Minibinder design against cystatin-A-like from Poecilia

Target sequence: MANTGKVAPYIPIDPVIIWTKVNFSTAAVHVICDQVMLNVMKETGKNYKEFKAVFYMKSDIYKNYVIKVYVGNEKYLHLSVGLSASPSGEQVVILKGVQKDHKWNDDLIPFNYEN

Starting binder sequence: NKFLKQIKEQFKEQFEEYEEKLEKSDSDAAKKFEEMYDEVMSLKGSGNDEKFFREMIDILEAMQEMLEEVEEKEEKQ

Co-folded model of the target and the binder:
Amino acid sequence: MANTGKVAPYIPIDPVIIWTKVNFSTAAVHVICDQVMLNVMKETGKNYKEFKAVFYMKSDIYKNYVIKVYVGNEKYLHLSVGLSASPSGEQVVILKGVQKDHKWNDDLIPFNYEN
Amino acid sequence: NKFLKQIKEQFKEQFEEYEEKLEKSDSDAAKKFEEMYDEVMSLKGSGNDEKFFREMIDILEAMQEMLEEVEEKEEKQ
């Protein structure tokens, strides 16, 4: 039995199983973060001396990560990053949004500036 | 703060998992990380939760790097 009778395009609170809980960064998340660092610096106009992924959430359904990144001076970014496959099948990492000026204890909440 | 509570619980659980694994292959390193963990935990409530947070992350990353090195050596053996 599926609950498909009420589809609303703007239900911002989705089922809890769409996104994982917040987890400590892993080696894989560090790689993703490094791959978008230059795009983040272009978008924010800042050169970061520190750029370290500390926490993340992910959704396999959306093929997306939301990452908390330490950038020094007690400042953090929240990134939205999409994973896609190139025509050759290689994983492509796409920066979808940047939230600046977060603090260490700000909640990590899924977001996407493109929409 | 729910985020802070979750992170503190995850830090303890992740540290214990890494320490248990490291103890099997490099007991001296495991002991040194346990001392670092105890020192960081003694700073709890000293007035700067962010410093505590960043030090927790630094400890876990250092342990993760050592565990990757240990696992690489064991595969070659």

All structures and effects of mutations here are computed predictions, not measurements.

Step 1 makes Gln6→Met, Ile7→Pro and Ile57→Val in the binder. Gln6 grazes target Val22, Ile7 rests on target Phe55, and Ile57 lies against target Phe24 and Val54. Predicted binding after these mutations is far weaker, and the starting design remains the running best. No reliable complex emerges. Proline probably disrupts the binder's first helix, though its effect is not isolated.

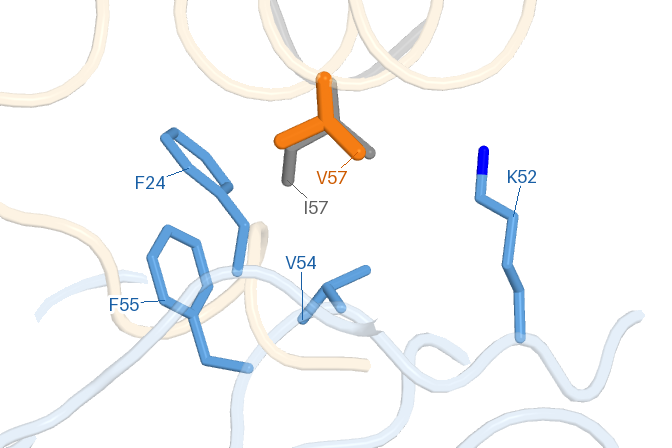
Ile57→Val overlaid on the earlier pose near target Phe24 and Val54, with the old side chain gray, the new one orange and target residues blue. Dashes in these pictures mark polar contacts in a single prediction; the text counts only contacts that most of the models share.

Step 2 tries Gln64→Leu in the third helix, where glutamine brushes target Ser25, Thr26 and Ala27. Under this mutation, modelled binding is essentially unaffected, so it is not kept. Leucine settles against target Thr26 and Ala27, apparently to little benefit.

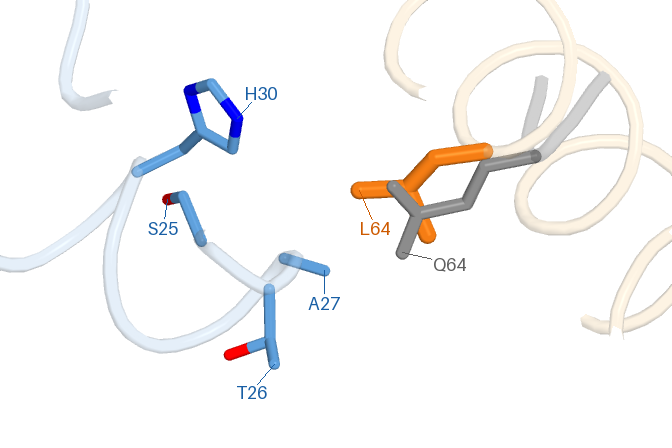
Gln64→Leu beside target Ser25, Thr26 and Ala27.

Step 3 pairs Asp49→Phe with Phe53→Asn. Both original residues touch target Trp104, and Phe53 also meets target Phe55 and Tyr76. The prediction is a far worse binder, and the pair is dropped. Its placement is uncertain. A small polar residue may suit this aromatic patch poorly, but the added bulk at 49 could also matter.

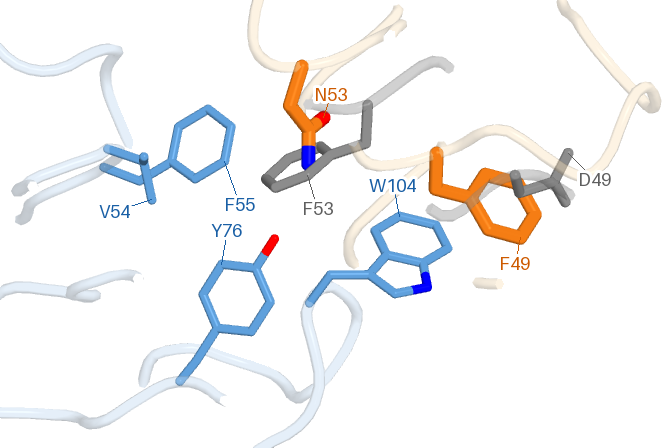
Asp49→Phe and Phe53→Asn near target Phe55, Tyr76 and Trp104.

Step 4 makes Glu68→Gln at a residue that only just reaches target Ala27. Binding afterward is predicted to be about the same, and Glu68 stays. Glutamine holds no lasting contact, suggesting that this charge matters little.

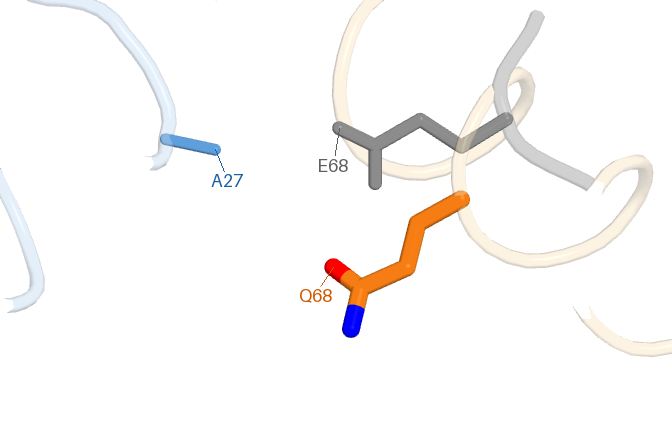
Glu68→Gln near target Ala27.

Step 5 tests Gln6→Met alone, replacing the first-helix glutamine that grazes target Val22. Under this mutation, predicted binding is better, and the variant becomes the running best. Methionine reaches target Phe55, plausibly because a flexible nonpolar chain fits well against a ring. Binder Phe53 also gains contact with target Phe24, while binder Gln64 meets target Thr26 and hydrogen bonds to the target's Ser25 backbone.

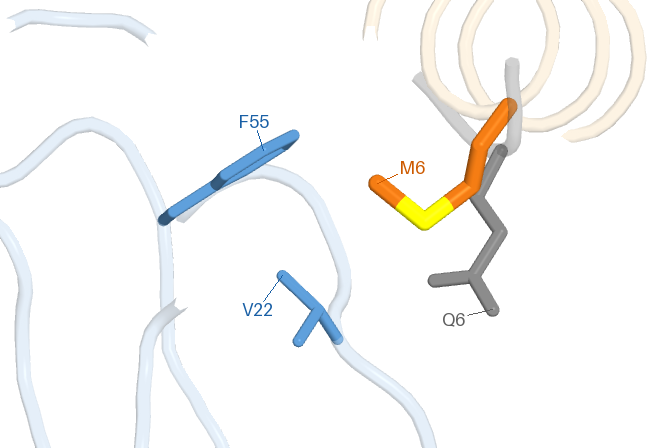
Gln6→Met with target Val22 and Phe55.

Step 6 makes Asn1→Asp at the binder's terminus, which has no stable hold on the target. The result is no real change in expected binding, and Asn1 stays. Aspartate skims target Asn105, probably too lightly to help, and binder Gln64 loses touch with target Thr26.

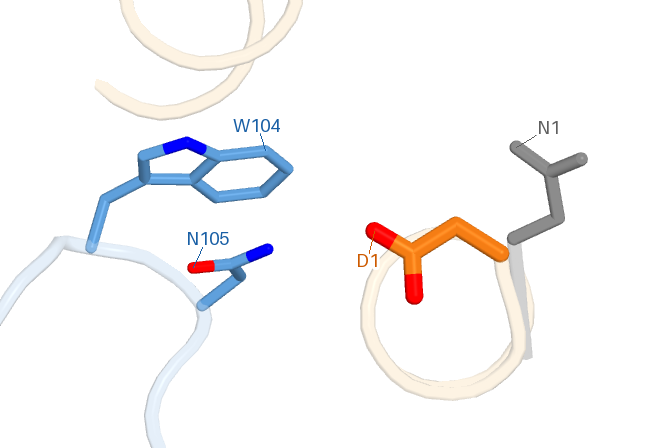
Asn1→Asp near target Trp104 and Asn105.

Step 7 combines Glu13→Met and Phe53→Glu. Glu13 forms a salt bridge with target Lys21, and Phe53 sits among target Phe24, Val54, Phe55, Tyr76 and Trp104. Computed binding after the pair is far weaker, and both are discarded. The binder cannot be placed with confidence. Burying a charge among aromatic rings is a likely cost, and removing the salt bridge may add to it.

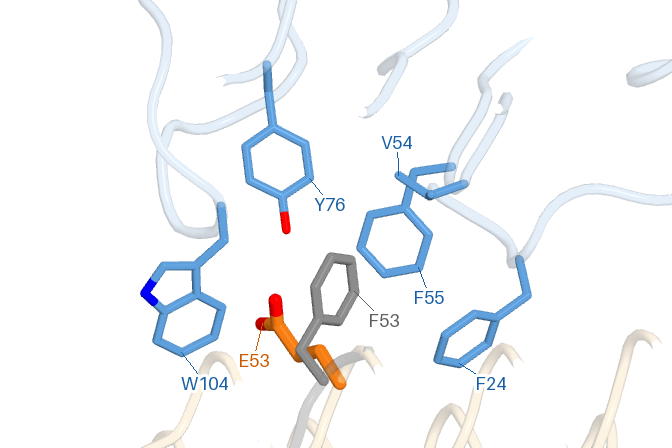
Phe53→Glu overlaid on the earlier pose, among target Phe55, Tyr76 and Trp104.

Step 8 tries Phe11→Met where the first helix leans on target Phe24. Under this mutation, modelled binding is worse, so Phe11 stays. Methionine still touches that ring, but binder Gln10 and Phe53 lose it, and binder Met6 leaves target Phe55. Despite new contacts elsewhere, the ring-to-ring pairing seems to seat the binder better.

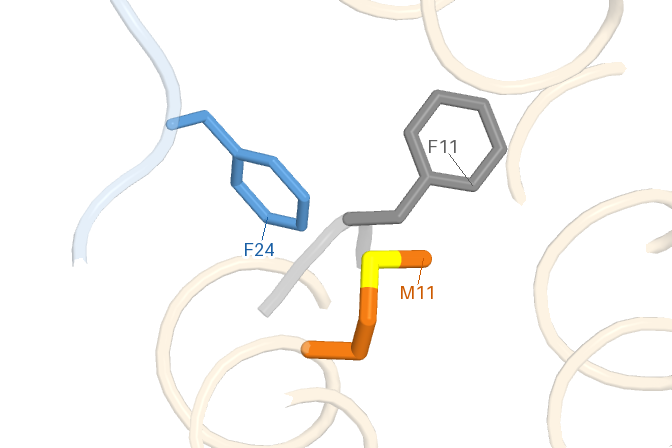
Phe11→Met against target Phe24.

Step 9 makes Phe11→Asp and Leu60→Met, both at residues touching target Phe24. The prediction is a worse binder, and neither is kept. Both replacements still reach the ring, but binder Phe3 shifts off target Trp104 toward Lys68, Asp106 and Asp107, and binder Met6 and Gln10 lose contacts. Losing the aromatic side chain at 11 is a plausible cause, as in step 8.

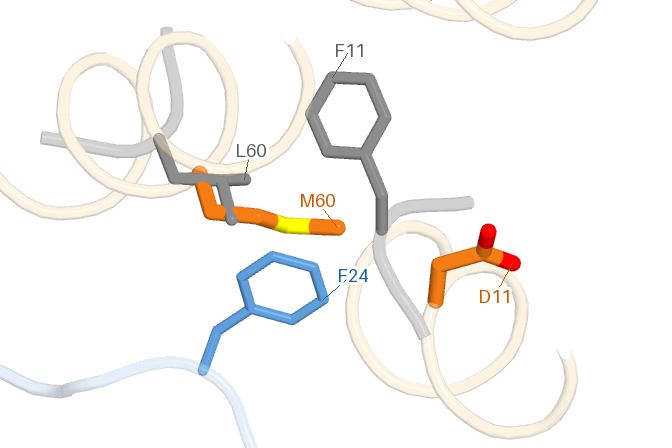
Phe11→Asp and Leu60→Met around target Phe24.

Step 10 pairs Gln10→Ile with Phe53→Met. Gln10 touches target Lys21 and Phe24 and hydrogen bonds to the target's Val22 backbone, while Phe53 occupies the aromatic patch. Predicted binding after the pair is stronger, and both join the running best. Ile10 lies against target Val22 and Phe24, and Met53 keeps target Phe55, Tyr76 and Trp104, though binder Met6 loses its Phe55 contact. Better nonpolar fit may outweigh the lost hydrogen bond, but neither mutation can be credited alone.

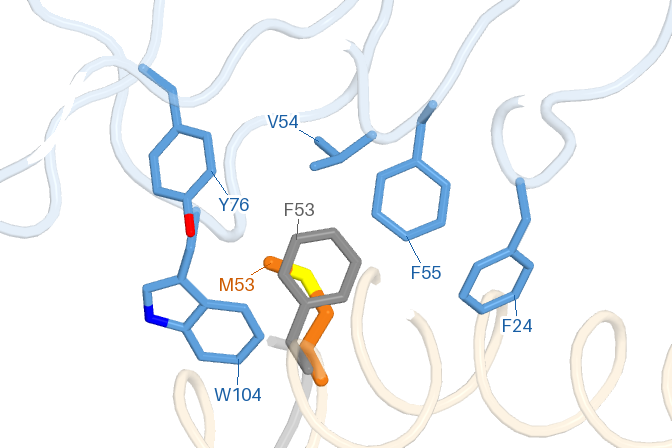
Phe53→Met among target Phe55, Tyr76 and Trp104.

Step 11 makes Glu50→Asp, Leu60→Tyr and Glu61→Arg. Glu50 touches target Glu74, Tyr76 and Trp104, hydrogen bonding to the tyrosine. Leu60 meets target Phe24, and Glu61 forms a salt bridge with target Lys52. Under these mutations, predicted binding is far worse, and all are dropped. Asp50 keeps the hydrogen bond but loses the tryptophan, and Tyr60 stays on target Phe24. Arg61 hydrogen bonds to target His30 and the Ala53 backbone but puts positive charge beside the lysine. That repulsion and the shorter reach at 50 may both contribute.

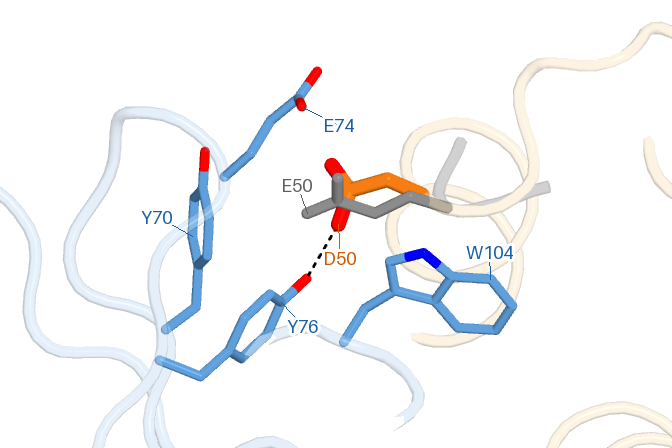
Glu50→Asp near target Glu74, Tyr76 and Trp104.

Step 12 shortens three side chains with Gln14→Asn, Ile57→Val and Glu61→Asp. Gln14 has no regular partner, Ile57 touches target Phe24 and Val54, and Glu61 pairs with target Lys52. The prediction is a better binder, which becomes the running best. Asn14 hydrogen bonds to target Asn23, Val57 keeps both contacts, and Asp61 retains the salt bridge while adding a hydrogen bond to target His30. Binder Gln64 also bonds to the target's Ala27 backbone. Together, the new polar contacts may explain the gain.

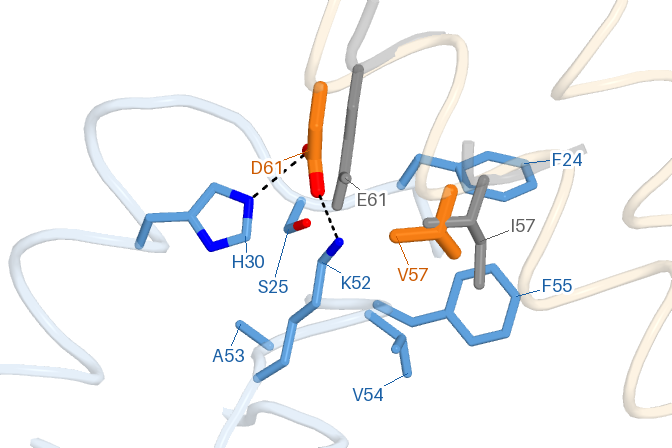
Ile57→Val and Glu61→Asp with target Phe24, His30, Lys52 and Val54.

Step 13 combines Arg54→Leu and Glu55→Lys. Arg54 rests on target Tyr70, while Glu55 does not consistently reach the target. Modelled binding after the pair is about the same, and neither is kept. Leucine still meets the tyrosine and Lys55 remains free, so the contact at 54 probably needs no charge.

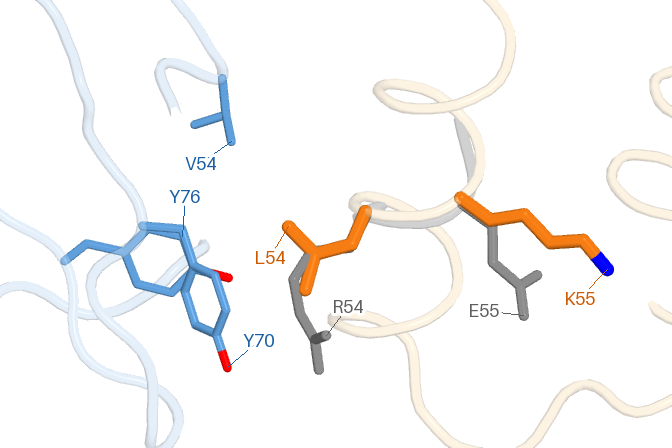
Arg54→Leu and Glu55→Lys with target Val54, Tyr70 and Tyr76.

Step 14 tries Leu60→Asn at a contact with target Phe24. Under this mutation, computed binding is largely unaffected, and Leu60 stays. Asparagine touches the same ring, suggesting that this position tolerates some polarity.

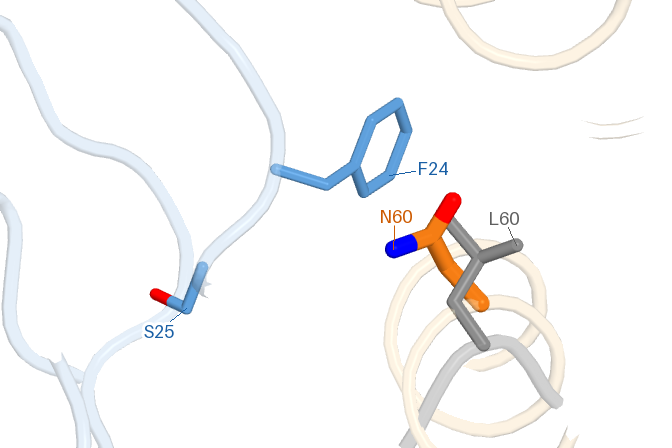
Leu60→Asn beside target Phe24 and Ser25.

Step 15 repeats Asn1→Asp, with Asn1 now brushing target Trp104 and Asn105. The prediction is no appreciable change in binding, and the running best stands. Aspartate loses these faint contacts, which appear dispensable.

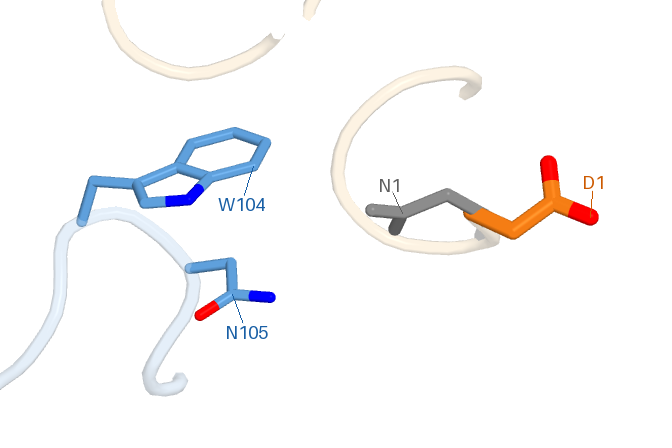
Asn1→Asp with target Trp104 and Asn105.

Step 16 pairs Arg54→Leu, at the contact with target Tyr70, with Glu75→Ala, outside the interface. Expected binding afterward is about the same, and both are left behind. Leucine again seems an adequate substitute against the tyrosine, Ala75 finds no partner, and binder Glu13 loses its salt bridge to target Lys21.

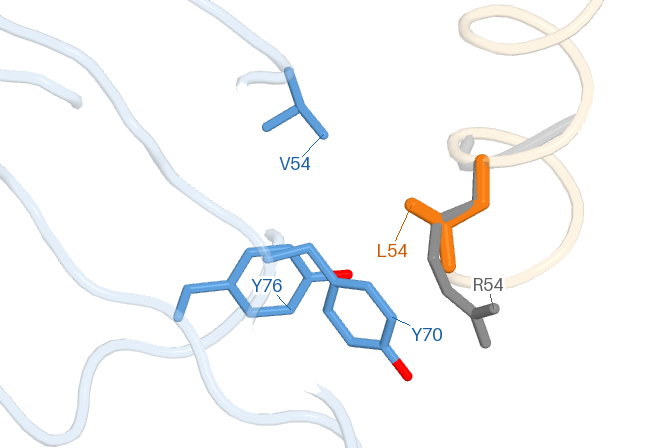
Arg54→Leu near target Tyr70.

Step 17 makes Phe3→Trp and Glu34→Arg. Phe3 touches target Phe55, Trp104 and Asn105, while Glu34 lies off the interface in the second helix. Under the pair, predicted binding is about unchanged, and neither is adopted. Trp3 covers the same residues, so its larger ring apparently adds little. Arg34 stays free, and binder Glu13 again loses its salt bridge.

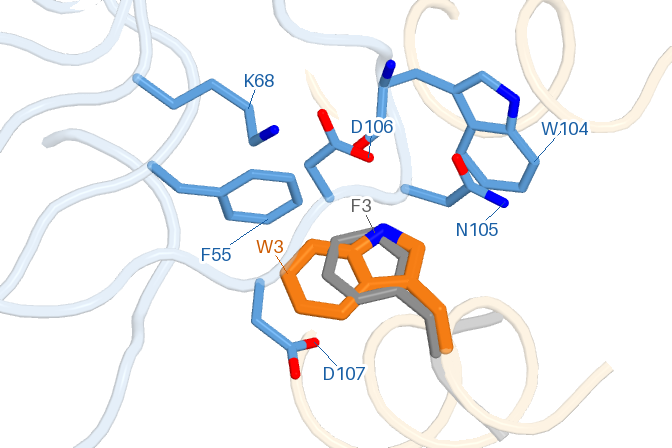
Phe3→Trp with target Phe55, Trp104 and Asn105.

Step 18 combines Phe11→Tyr, Glu50→Asn and Glu68→Asp. Phe11 leans on target Phe24, Glu50 meets target Glu74, Tyr76 and Trp104, and Glu68 grazes target Ala27. The prediction is a far worse binder, and all are discarded. Without a dependable complex, contacts cannot explain the loss, though earlier steps point to 11 and 50 more than 68.

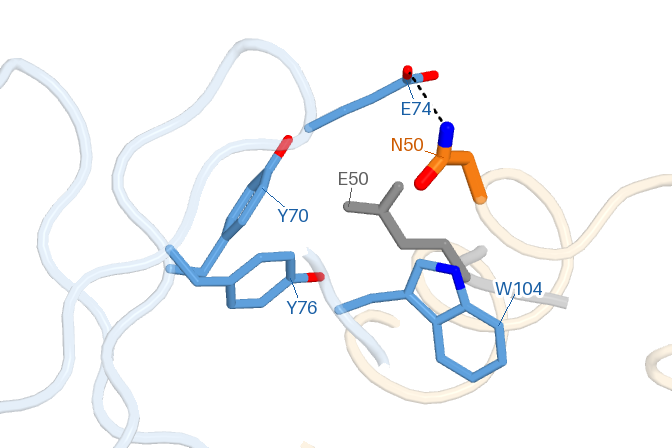
Glu50→Asn near target Glu74, Tyr76 and Trp104.

The best design overall comes from step 12 and carries Gln6→Met, Gln10→Ile, Gln14→Asn, Phe53→Met, Ile57→Val and Glu61→Asp. It is predicted to bind far better than the start, with a confidently modelled interface.

Final binder sequence: NKFLKMIKEIFKENFEEYEEKLEKSDSDAAKKFEEMYDEVMSLKGSGNDEKFMREMVDILDAMQEMLEEVEEKEEKQ

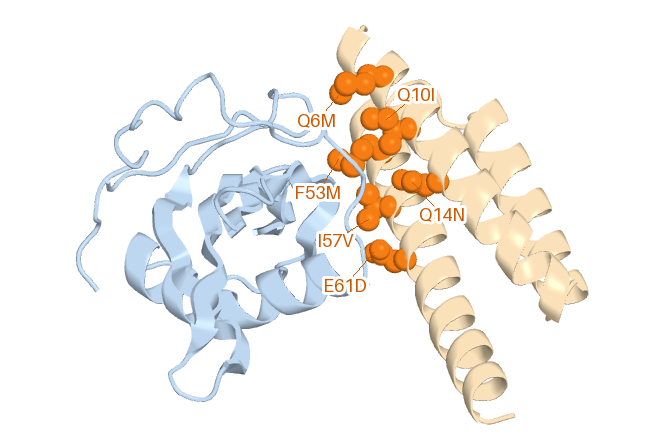
The final complex, with the target pale blue, the binder pale orange and side chains that differ from the start as orange spheres.

The predictions favor a binder whose first and third helices cover two aromatic areas of the target with mostly nonpolar side chains. Binder Phe3, Leu4, Ile7 and Met53 cover the patch formed by target Phe55, Tyr76 and Trp104. Binder Met6, Ile10, Phe11 and Val57 gather around target Val22 and Phe24, with phenylalanine preferred at 11. The favored polar partners are an acid at 61 for target Lys52 and His30, asparagine at 14 for target Asn23, and glutamate at 50, long enough to reach both target Tyr76 and Trp104.

The predictions argue against removing the ring at 11. On the less direct evidence of combined mutations, they also disfavor proline in the first helix, polar or charged residues at 53, shorter side chains at 50 and positive charge at 61. The substitutions tried at binder positions 1, 3, 34, 54, 55, 64 and 75 make little predicted difference.